# Designing a minibinder for a barstar domain-containing protein

The target was a barstar (barnase inhibitor) domain-containing protein from Sphingomonadaceae.

Target sequence: MKKDYEPLLSAGRHEMTIGDFETQFVVGLGGSSRSTIWQEFKTSVLQPLKQYQIPCELWLDGSFITKCPEPDDIDGSLMVLSEVIDNLDEDAFSYLKKFDDYNPGFDKCLDLFLCQLYPKAHPLHGGDNDPDGWAWQWSRERNSSWLKGFVVIPFR

Starting minibinder: MKEELLEAFKKLLNEAKEKLKSKDGKAFRKFFRLINKLYIDAYDFVKNPKRPESKEELRERAEKIYEKFKDDPEMQEMKEKLKKIIEALQ

A model of the two together, with the target as the first chain:
Amino acid sequence: MKKDYEPLLSAGRHEMTIGDFETQFVVGLGGSSRSTIWQEFKTSVLQPLKQYQIPCELWLDGSFITKCPEPDDIDGSLMVLSEVIDNLDEDAFSYLKKFDDYNPGFDKCLDLFLCQLYPKAHPLHGGDNDPDGWAWQWSRERNSSWLKGFVVIPFR
Amino acid sequence: MKEELLEAFKKLLNEAKEKLKSKDGKAFRKFFRLINKLYIDAYDFVKNPKRPESKEELRERAEKIYEKFKDDPEMQEMKEKLKKIIEALQ
Repeated sequence: MKKDYEPLLSAGRHEMTIGDFETQFVVGLGGSSRSTIWQEFKTSVLQPLKQYQIPCELWLDGSFITKCPEPDDIDGSLMVLSEVIDNLDEDAFSYLKKFDDYNPGFDKCLDLFLCQLYPKAHPLHGGDNDPDGWAWQWSRERNSSWLKGFVVIPFR
Repeated sequence: MKEELLEAFKKLLNEAKEKLKSKDGKAFRKFFRLINKLYIDAYDFVKNPKRPESKEELRERAEKIYEKFKDDPEMQEMKEKLKKIIEALQ
């Protein structure tokens, strides 16, 4: 049975830079699995997001941001406004298809999906496309024993 | 007909959302996420001329979701509703 690890972050949103995240959760926590996963994450996610200059936020959680000694993956979502997606060129749009839950384009150590965000007036807005609803989903502990924080890395 | 498709997906999405209140929400959370994404794809098929999805792509995606959860007894009612949507996409 997989052990739940004590949260490292207080409940809610914790915005940080890529460098701060690496210092705290890769270098600071160590371990061969984190180093390996981080290298894949940098090449498959961080570099292309920078290359395509897609305005977005990465929300990260899961065992990777706990004291788990050898996490299996990075868990997270890419939060992108629907207007940004509608105006991407074809190369950038094609890259975002890698966040496809139906046919993921990433190595299994990256458990990432695209979350399109809609303005309040849009017919697709509401409930589970609402950032507050997603923040609630990400902040819960398994079995609801603790509330925990999640990391936000903005790309502006 | 296309608006009826969107309504069917929306009803399924709302049911999945209600199931997330259950004690074991993990499978329903994944199912909900996939159905939400499928609803967005269906919306693009119906409403968004810039990046329209095709009917065949929608059906294939719906079938993949069905297969992922076909052996899950707690998902039975929602899988049956998804199957009806797949049949309507033929």

All structures and binding outcomes here were computed predictions, and none was measured.

## Helix 2 and its flanking loops

Step 1 replaced L with N at position 34 and R with Q at position 51, and the predicted complex was less stable. Binder L34 had rested against target D101 and Y102, while the loop residue R51 hydrogen-bonded to the backbone of target I85 and L88. The variant could not be placed reliably, and the starting design remained the incumbent, the best so far.

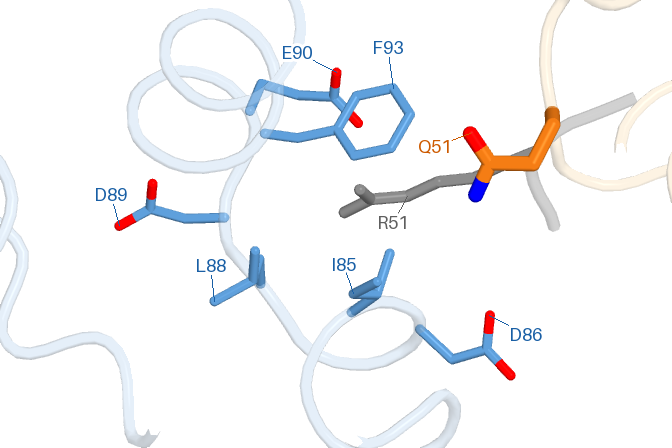
R to Q at position 51, overlaid on the earlier pose near target I85, L88 and F93, with the old side chain gray, the new one orange and target residues blue. Here and below, any dashes link polar atoms that lie close in one sampled model; a bond that most other predictions lack is treated as absent in the text.

Given R to Y at position 29 and Y to A at position 43, step 2 was expected to diminish binding. R29 had only grazed target Q137, but Y43 had lain against target H122, P123 and L124. No dependable pose emerged; losing that ring was a plausible cause.

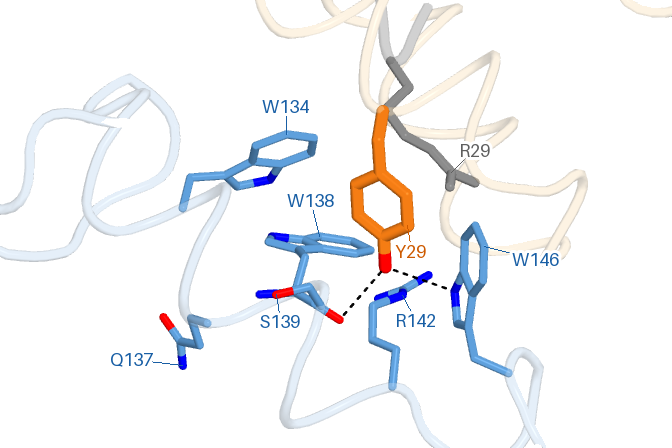
R to Y at position 29, near target W134, Q137 and R142.

The step 3 mutant, R to A at position 29 and F to L at position 32, was predicted to bind much as the incumbent did. A29 still brushed target Q137, and L32 kept only a faint contact with target D128. Neither original side chain seemed essential, but the replacements were not kept.

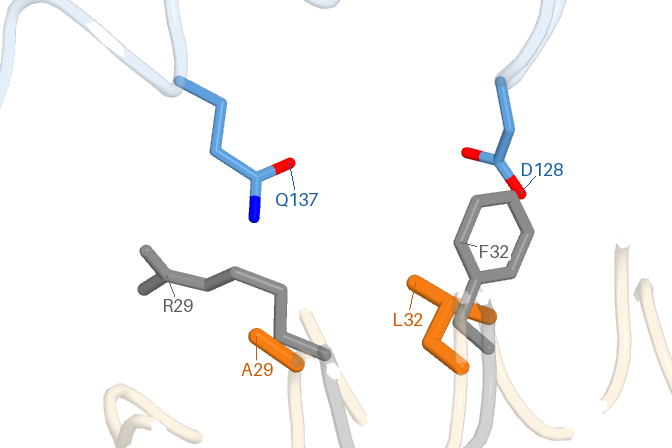
R to A at position 29 and F to L at position 32, beside target Q137 and D128.

In step 4, G to T at position 25 with F to Y at position 32 improved predicted binding and became the incumbent. Y32 preserved the packing against target D128 and added a hydrogen bond, which its hydroxyl makes possible. T25 made no lasting contact, though an indirect contribution could not be excluded.

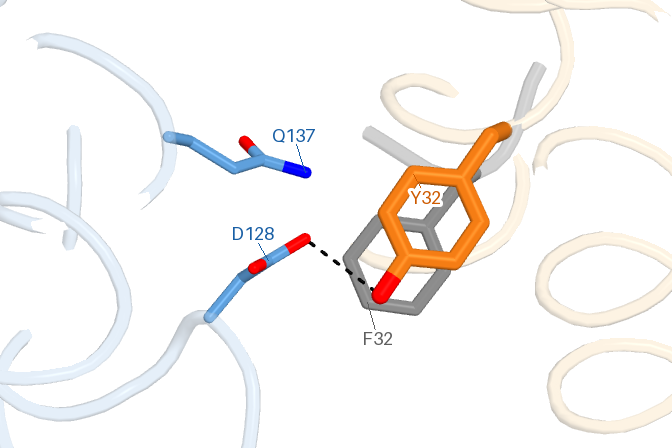
F to Y at position 32, beside target D128 and Q137.

Step 5 combined D to A at position 24, K to L at position 26 and R to Q at position 51, which lowered predicted affinity. D24 had formed a salt bridge with target R140, K26 had sat near the like-charged target K2, and R51 had engaged target I85 and F93. With the new pose uncertain, blame could not be assigned.

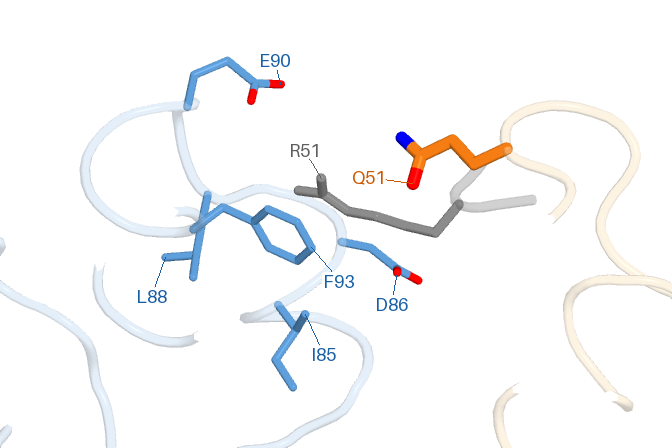
R to Q at position 51, overlaid on the earlier pose near target I85, E90 and F93.

## The middle of helix 2 and its neighbours

Following Y to H at position 32 and D to Y at position 41 in step 6, the modelled complex was about equally stable, and the incumbent stayed. H32 lost the hydrogen bond to target D128. Y41 leaned on target Y102, where D41 had hydrogen-bonded, and binder K37 gained a salt bridge to target D101. Gains and losses may have cancelled.

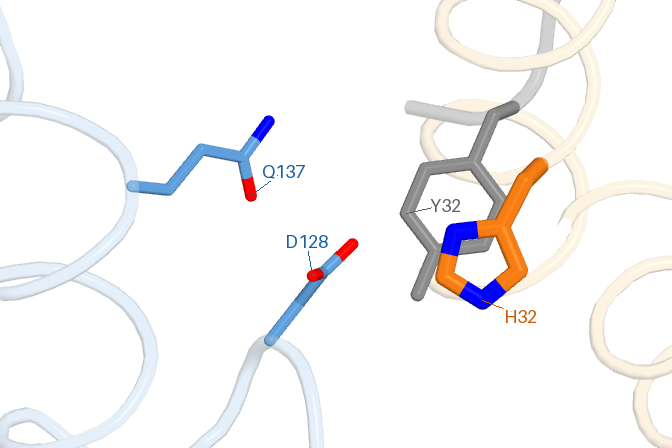
Y to H at position 32, beside target D128 and Q137.

Given N to R at position 36 and K to Q at position 37, step 7 left expected binding essentially unaltered and was set aside. The longer R36 retained the hydrogen bond to target N129 and reached target W134, while Q37 gave up packing against target Y102.

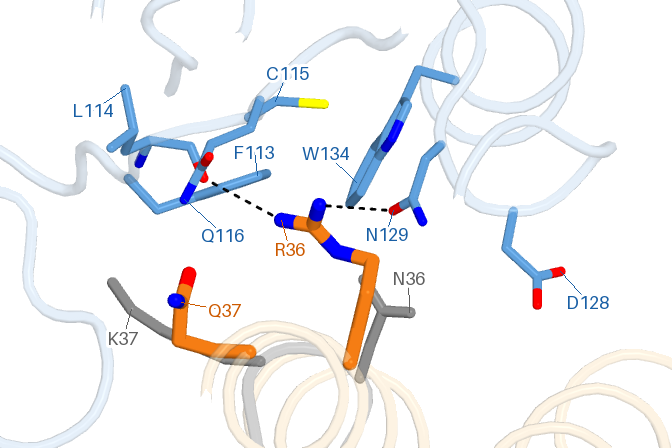
N to R at position 36 and K to Q at position 37, near target Q116, N129 and W134.

The step 8 mutant, R to W at position 29, N to L at position 36 and K to W at position 37, was predicted to bind far less avidly. Its placement was unresolved. Leucine could not reproduce the side-chain hydrogen bonding of N36 with target N129, and the tryptophans may have crowded the interface.

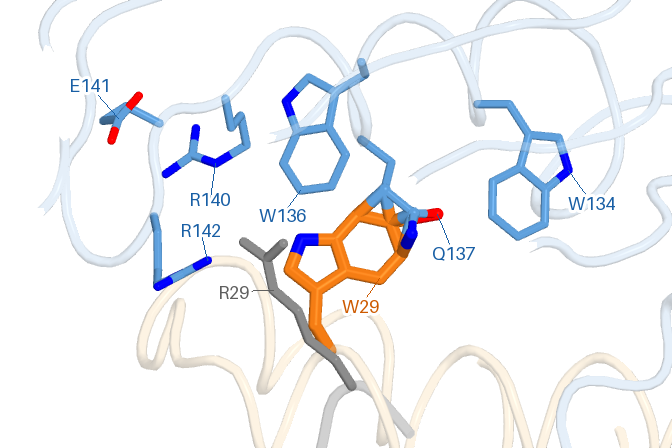
R to W at position 29, near target W134, R140 and R142.

In step 9, D to L at position 24, L to F at position 38 and R to Q at position 61 were a setback for predicted binding. D24 had paired with target R140, while L38 and the helix 3 residue R61 had contacted target Y102. No trustworthy pose showed which change mattered.

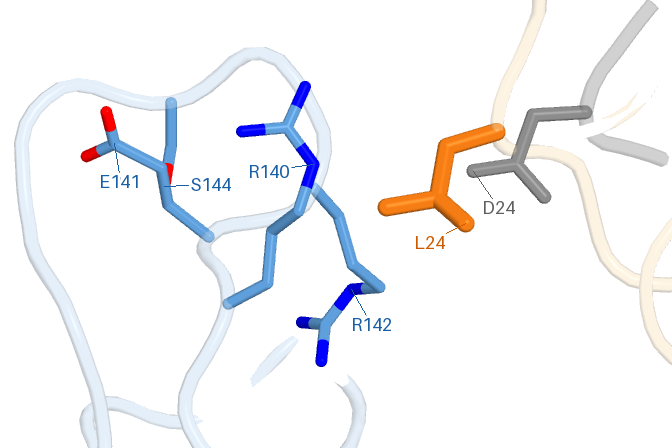
D to L at position 24, near target R140 and R142.

Step 10, D to Y at position 41 with M to K at position 75, raised predicted affinity and became the incumbent. Y41 now packed against and hydrogen-bonded to target D100, and binder K30 gained a salt bridge to target D111. Removing a carboxylate near this acidic patch plausibly helped, a benefit H32 might have masked in step 6. K75 stayed clear of the target, but its share was not isolated.

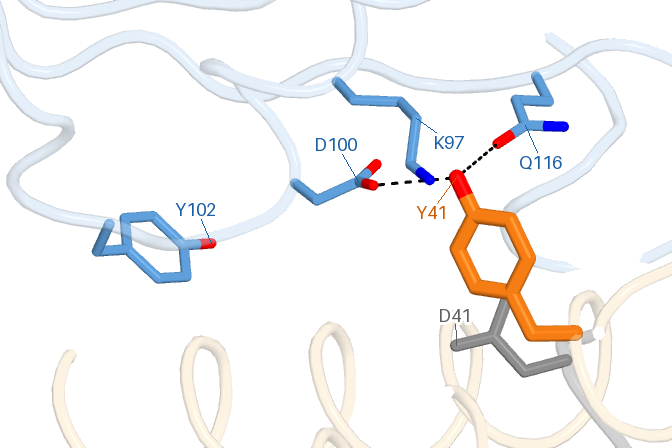
D to Y at position 41, near target D100, Y102 and Q116.

## Position 43 and the basic side chains

Following K to N at position 26 and Y to F at position 43 in step 11, predicted stability was about the same, so neither was kept. N26 lost only marginal contacts. F43 covered target H122, P123 and L124 as tyrosine had, suggesting that the hydroxyl was dispensable.

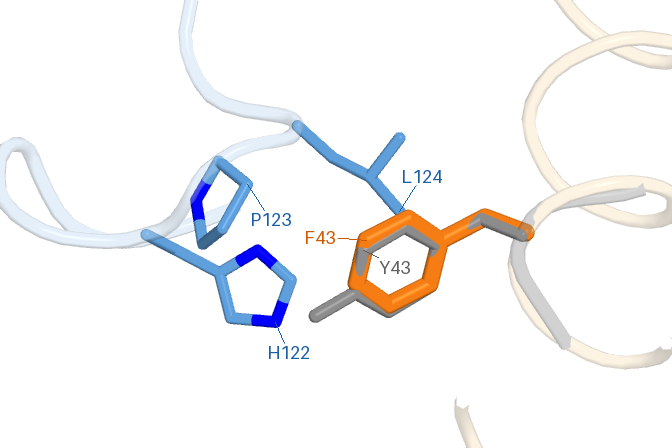
Y to F at position 43, against target H122, P123 and L124.

Given R to H at position 33 and R to Q at position 51, step 12 was expected to weaken binding. The binder shifted. The shorter H33 still touched target F113 and W134 but hydrogen-bonded to target D101 instead of S77 and Y102. Q51 kept its bonds to the target backbone but, being neutral, lost the salt bridge to target E90.

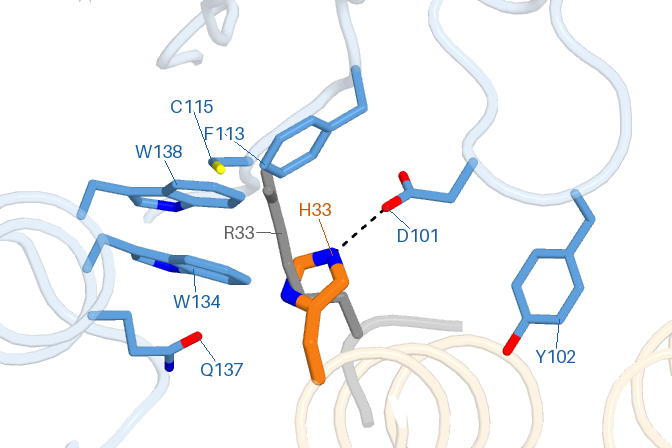
R to H at position 33, near target D101, F113 and W134.

The step 13 mutant, R to M at position 29 and Y to E at position 43, was predicted to bind far less avidly. No convincing pose was found. R29 had sat near the like-charged target R142, so the likelier problem was a carboxylate facing the nonpolar target P123 and L124.

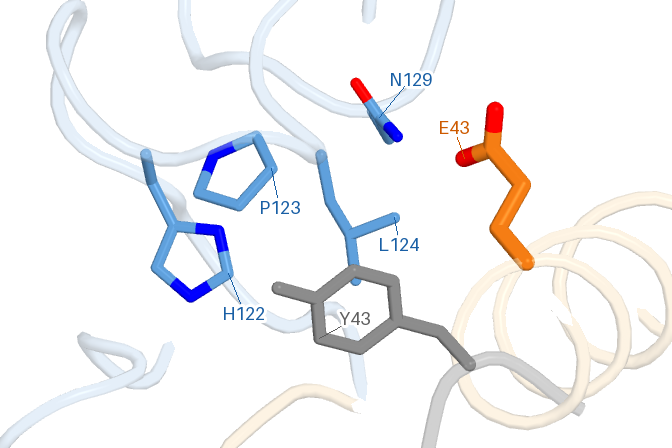
Y to E at position 43, near target H122, P123 and L124.

In step 14, K to E at position 26, R to D at position 29 and Y to M at position 43 were a large loss for predicted binding. E26 met target R142 and D29 paired with target R140, but the binder moved. M43 touched target Y118 and L124, abandoning H122 and P123, and binder K30 and Y32 lost target D111 and D128 respectively. The new charge pairing evidently did not compensate.

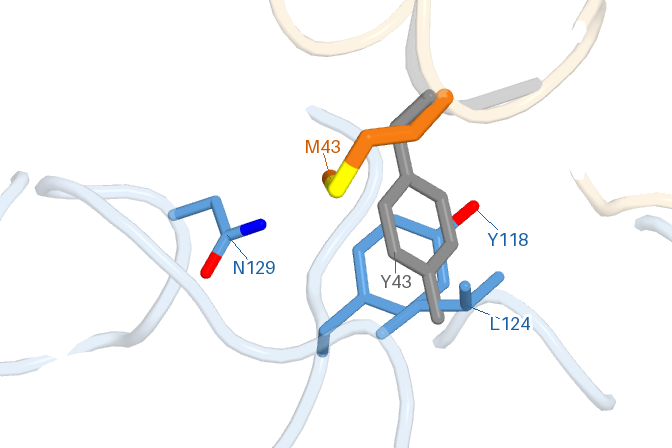
Y to M at position 43, with the old binder overlaid on the new pose, near target Y118 and L124.

Step 15, K to Q at position 17 with R to K at position 29, raised predicted affinity and became the incumbent. K29 lay lightly against target W134 and Q137, no longer close to R142, perhaps easing repulsion. Q17, in helix 1, grazed target G127, and binder R33 gained packing against target D128. The two replacements could not be credited separately.

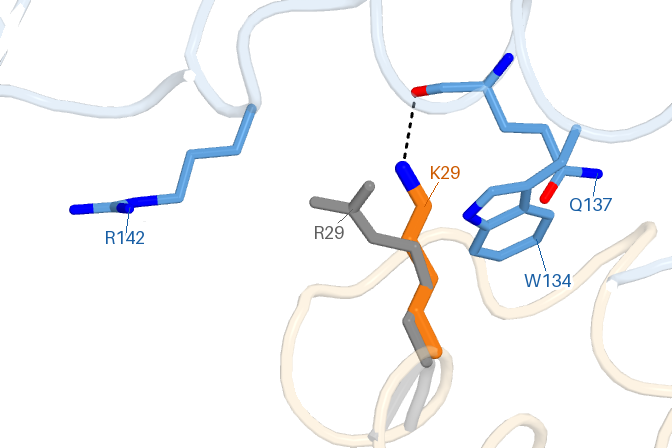
R to K at position 29, near target W134, Q137 and R142.

## The edges of the interface

Following D to Y at position 24 and K to D at position 26 in step 16, the modelled complex was about equally stable, and the incumbent stood. D24 had by then lost its target contact. Y24 hydrogen-bonded to target S139 and rested on R142, possibly offsetting the lost salt bridge between K26 and target D75.

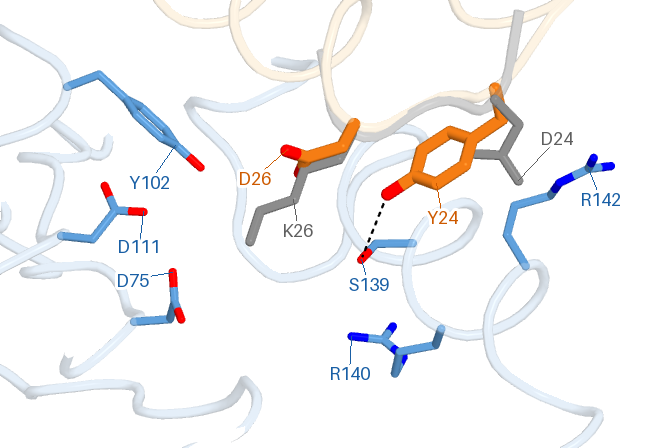
D to Y at position 24 and K to D at position 26, near target S139, R142 and D75.

Given K to D at position 26, I to V at position 40 and D to N at position 44, step 17 left expected binding much as before and was not adopted. The bridge to target D75 disappeared again, and the smaller V40 kept target L124 but lost Q116 and Y118. N44 made no persistent contact. These contacts did not explain the unchanged result.

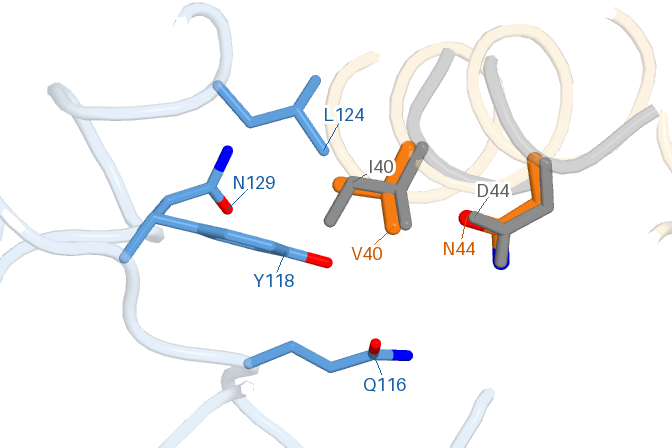
I to V at position 40 and D to N at position 44, near target Q116, Y118 and L124.

The step 18 mutant, F to M at position 28, D to N at position 44 and P to A at position 49, was predicted to bind more avidly and became the incumbent. N44 skimmed target Y118 and L124, while M28 and A49 made no stable contact. Binder E53 gained a salt bridge to target K97, though it also approached the like-charged D100, and binder R61 settled against target D100. The benefit may have been indirect, perhaps through the loop that lost its proline.

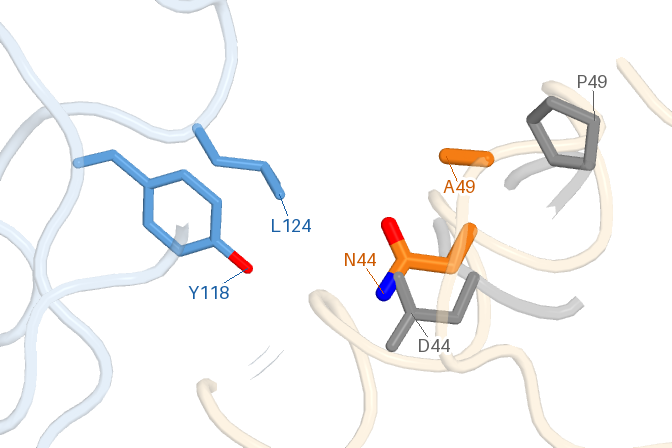
D to N at position 44 and P to A at position 49, with target Y118 and L124.

## The resulting complex

The step 18 design was the best overall, with a confidently modelled interface and far better predicted binding than the start. It carried Q17, T25, M28, K29, Y32, Y41, N44, A49 and K75.

Final sequence: MKEELLEAFKKLLNEAQEKLKSKDTKAMKKFYRLINKLYIYAYNFVKNAKRPESKEELRERAEKIYEKFKDDPEKQEMKEKLKKIIEALQ

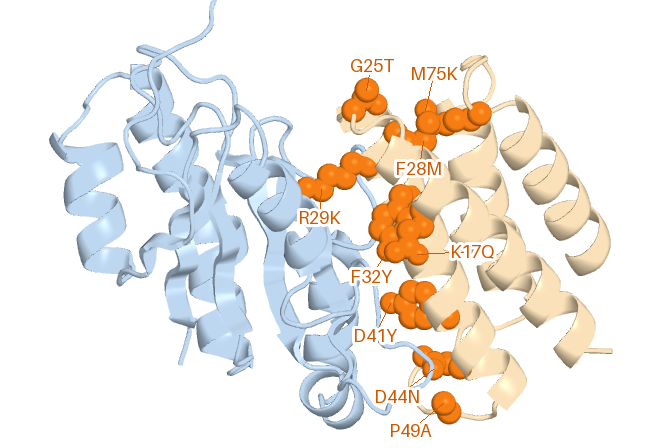
The final complex, with the target pale blue, the binder pale orange and side chains that differ from the start as orange spheres.

## What this target wants

The predictions favored a helix 2 that presented basic side chains to the target's acidic residues: binder K30 to D111, R33 to D128 and K37 to D100. Tyrosines at binder positions 32 and 41 supplied packing and hydrogen bonds to target D128 and D100, and a polar side chain at position 36 served target N129. Binder L34 sat against target Y102 and F113.

Around target P123 and L124, the predictions favored nonpolar cover from binder Y39, I40 and an aromatic ring, Y or F, at position 43. In the following loop they favored R51, which reached target E90, F93 and the nearby backbone. Lysine suited position 29, whereas position 26 was comparatively tolerant.

The changes to avoid were A, E or M at position 43, Q at position 51, and Y, W, M or D at position 29. Each appeared only in designs with poorer predicted binding, but always alongside other replacements, so their individual costs remained inferences.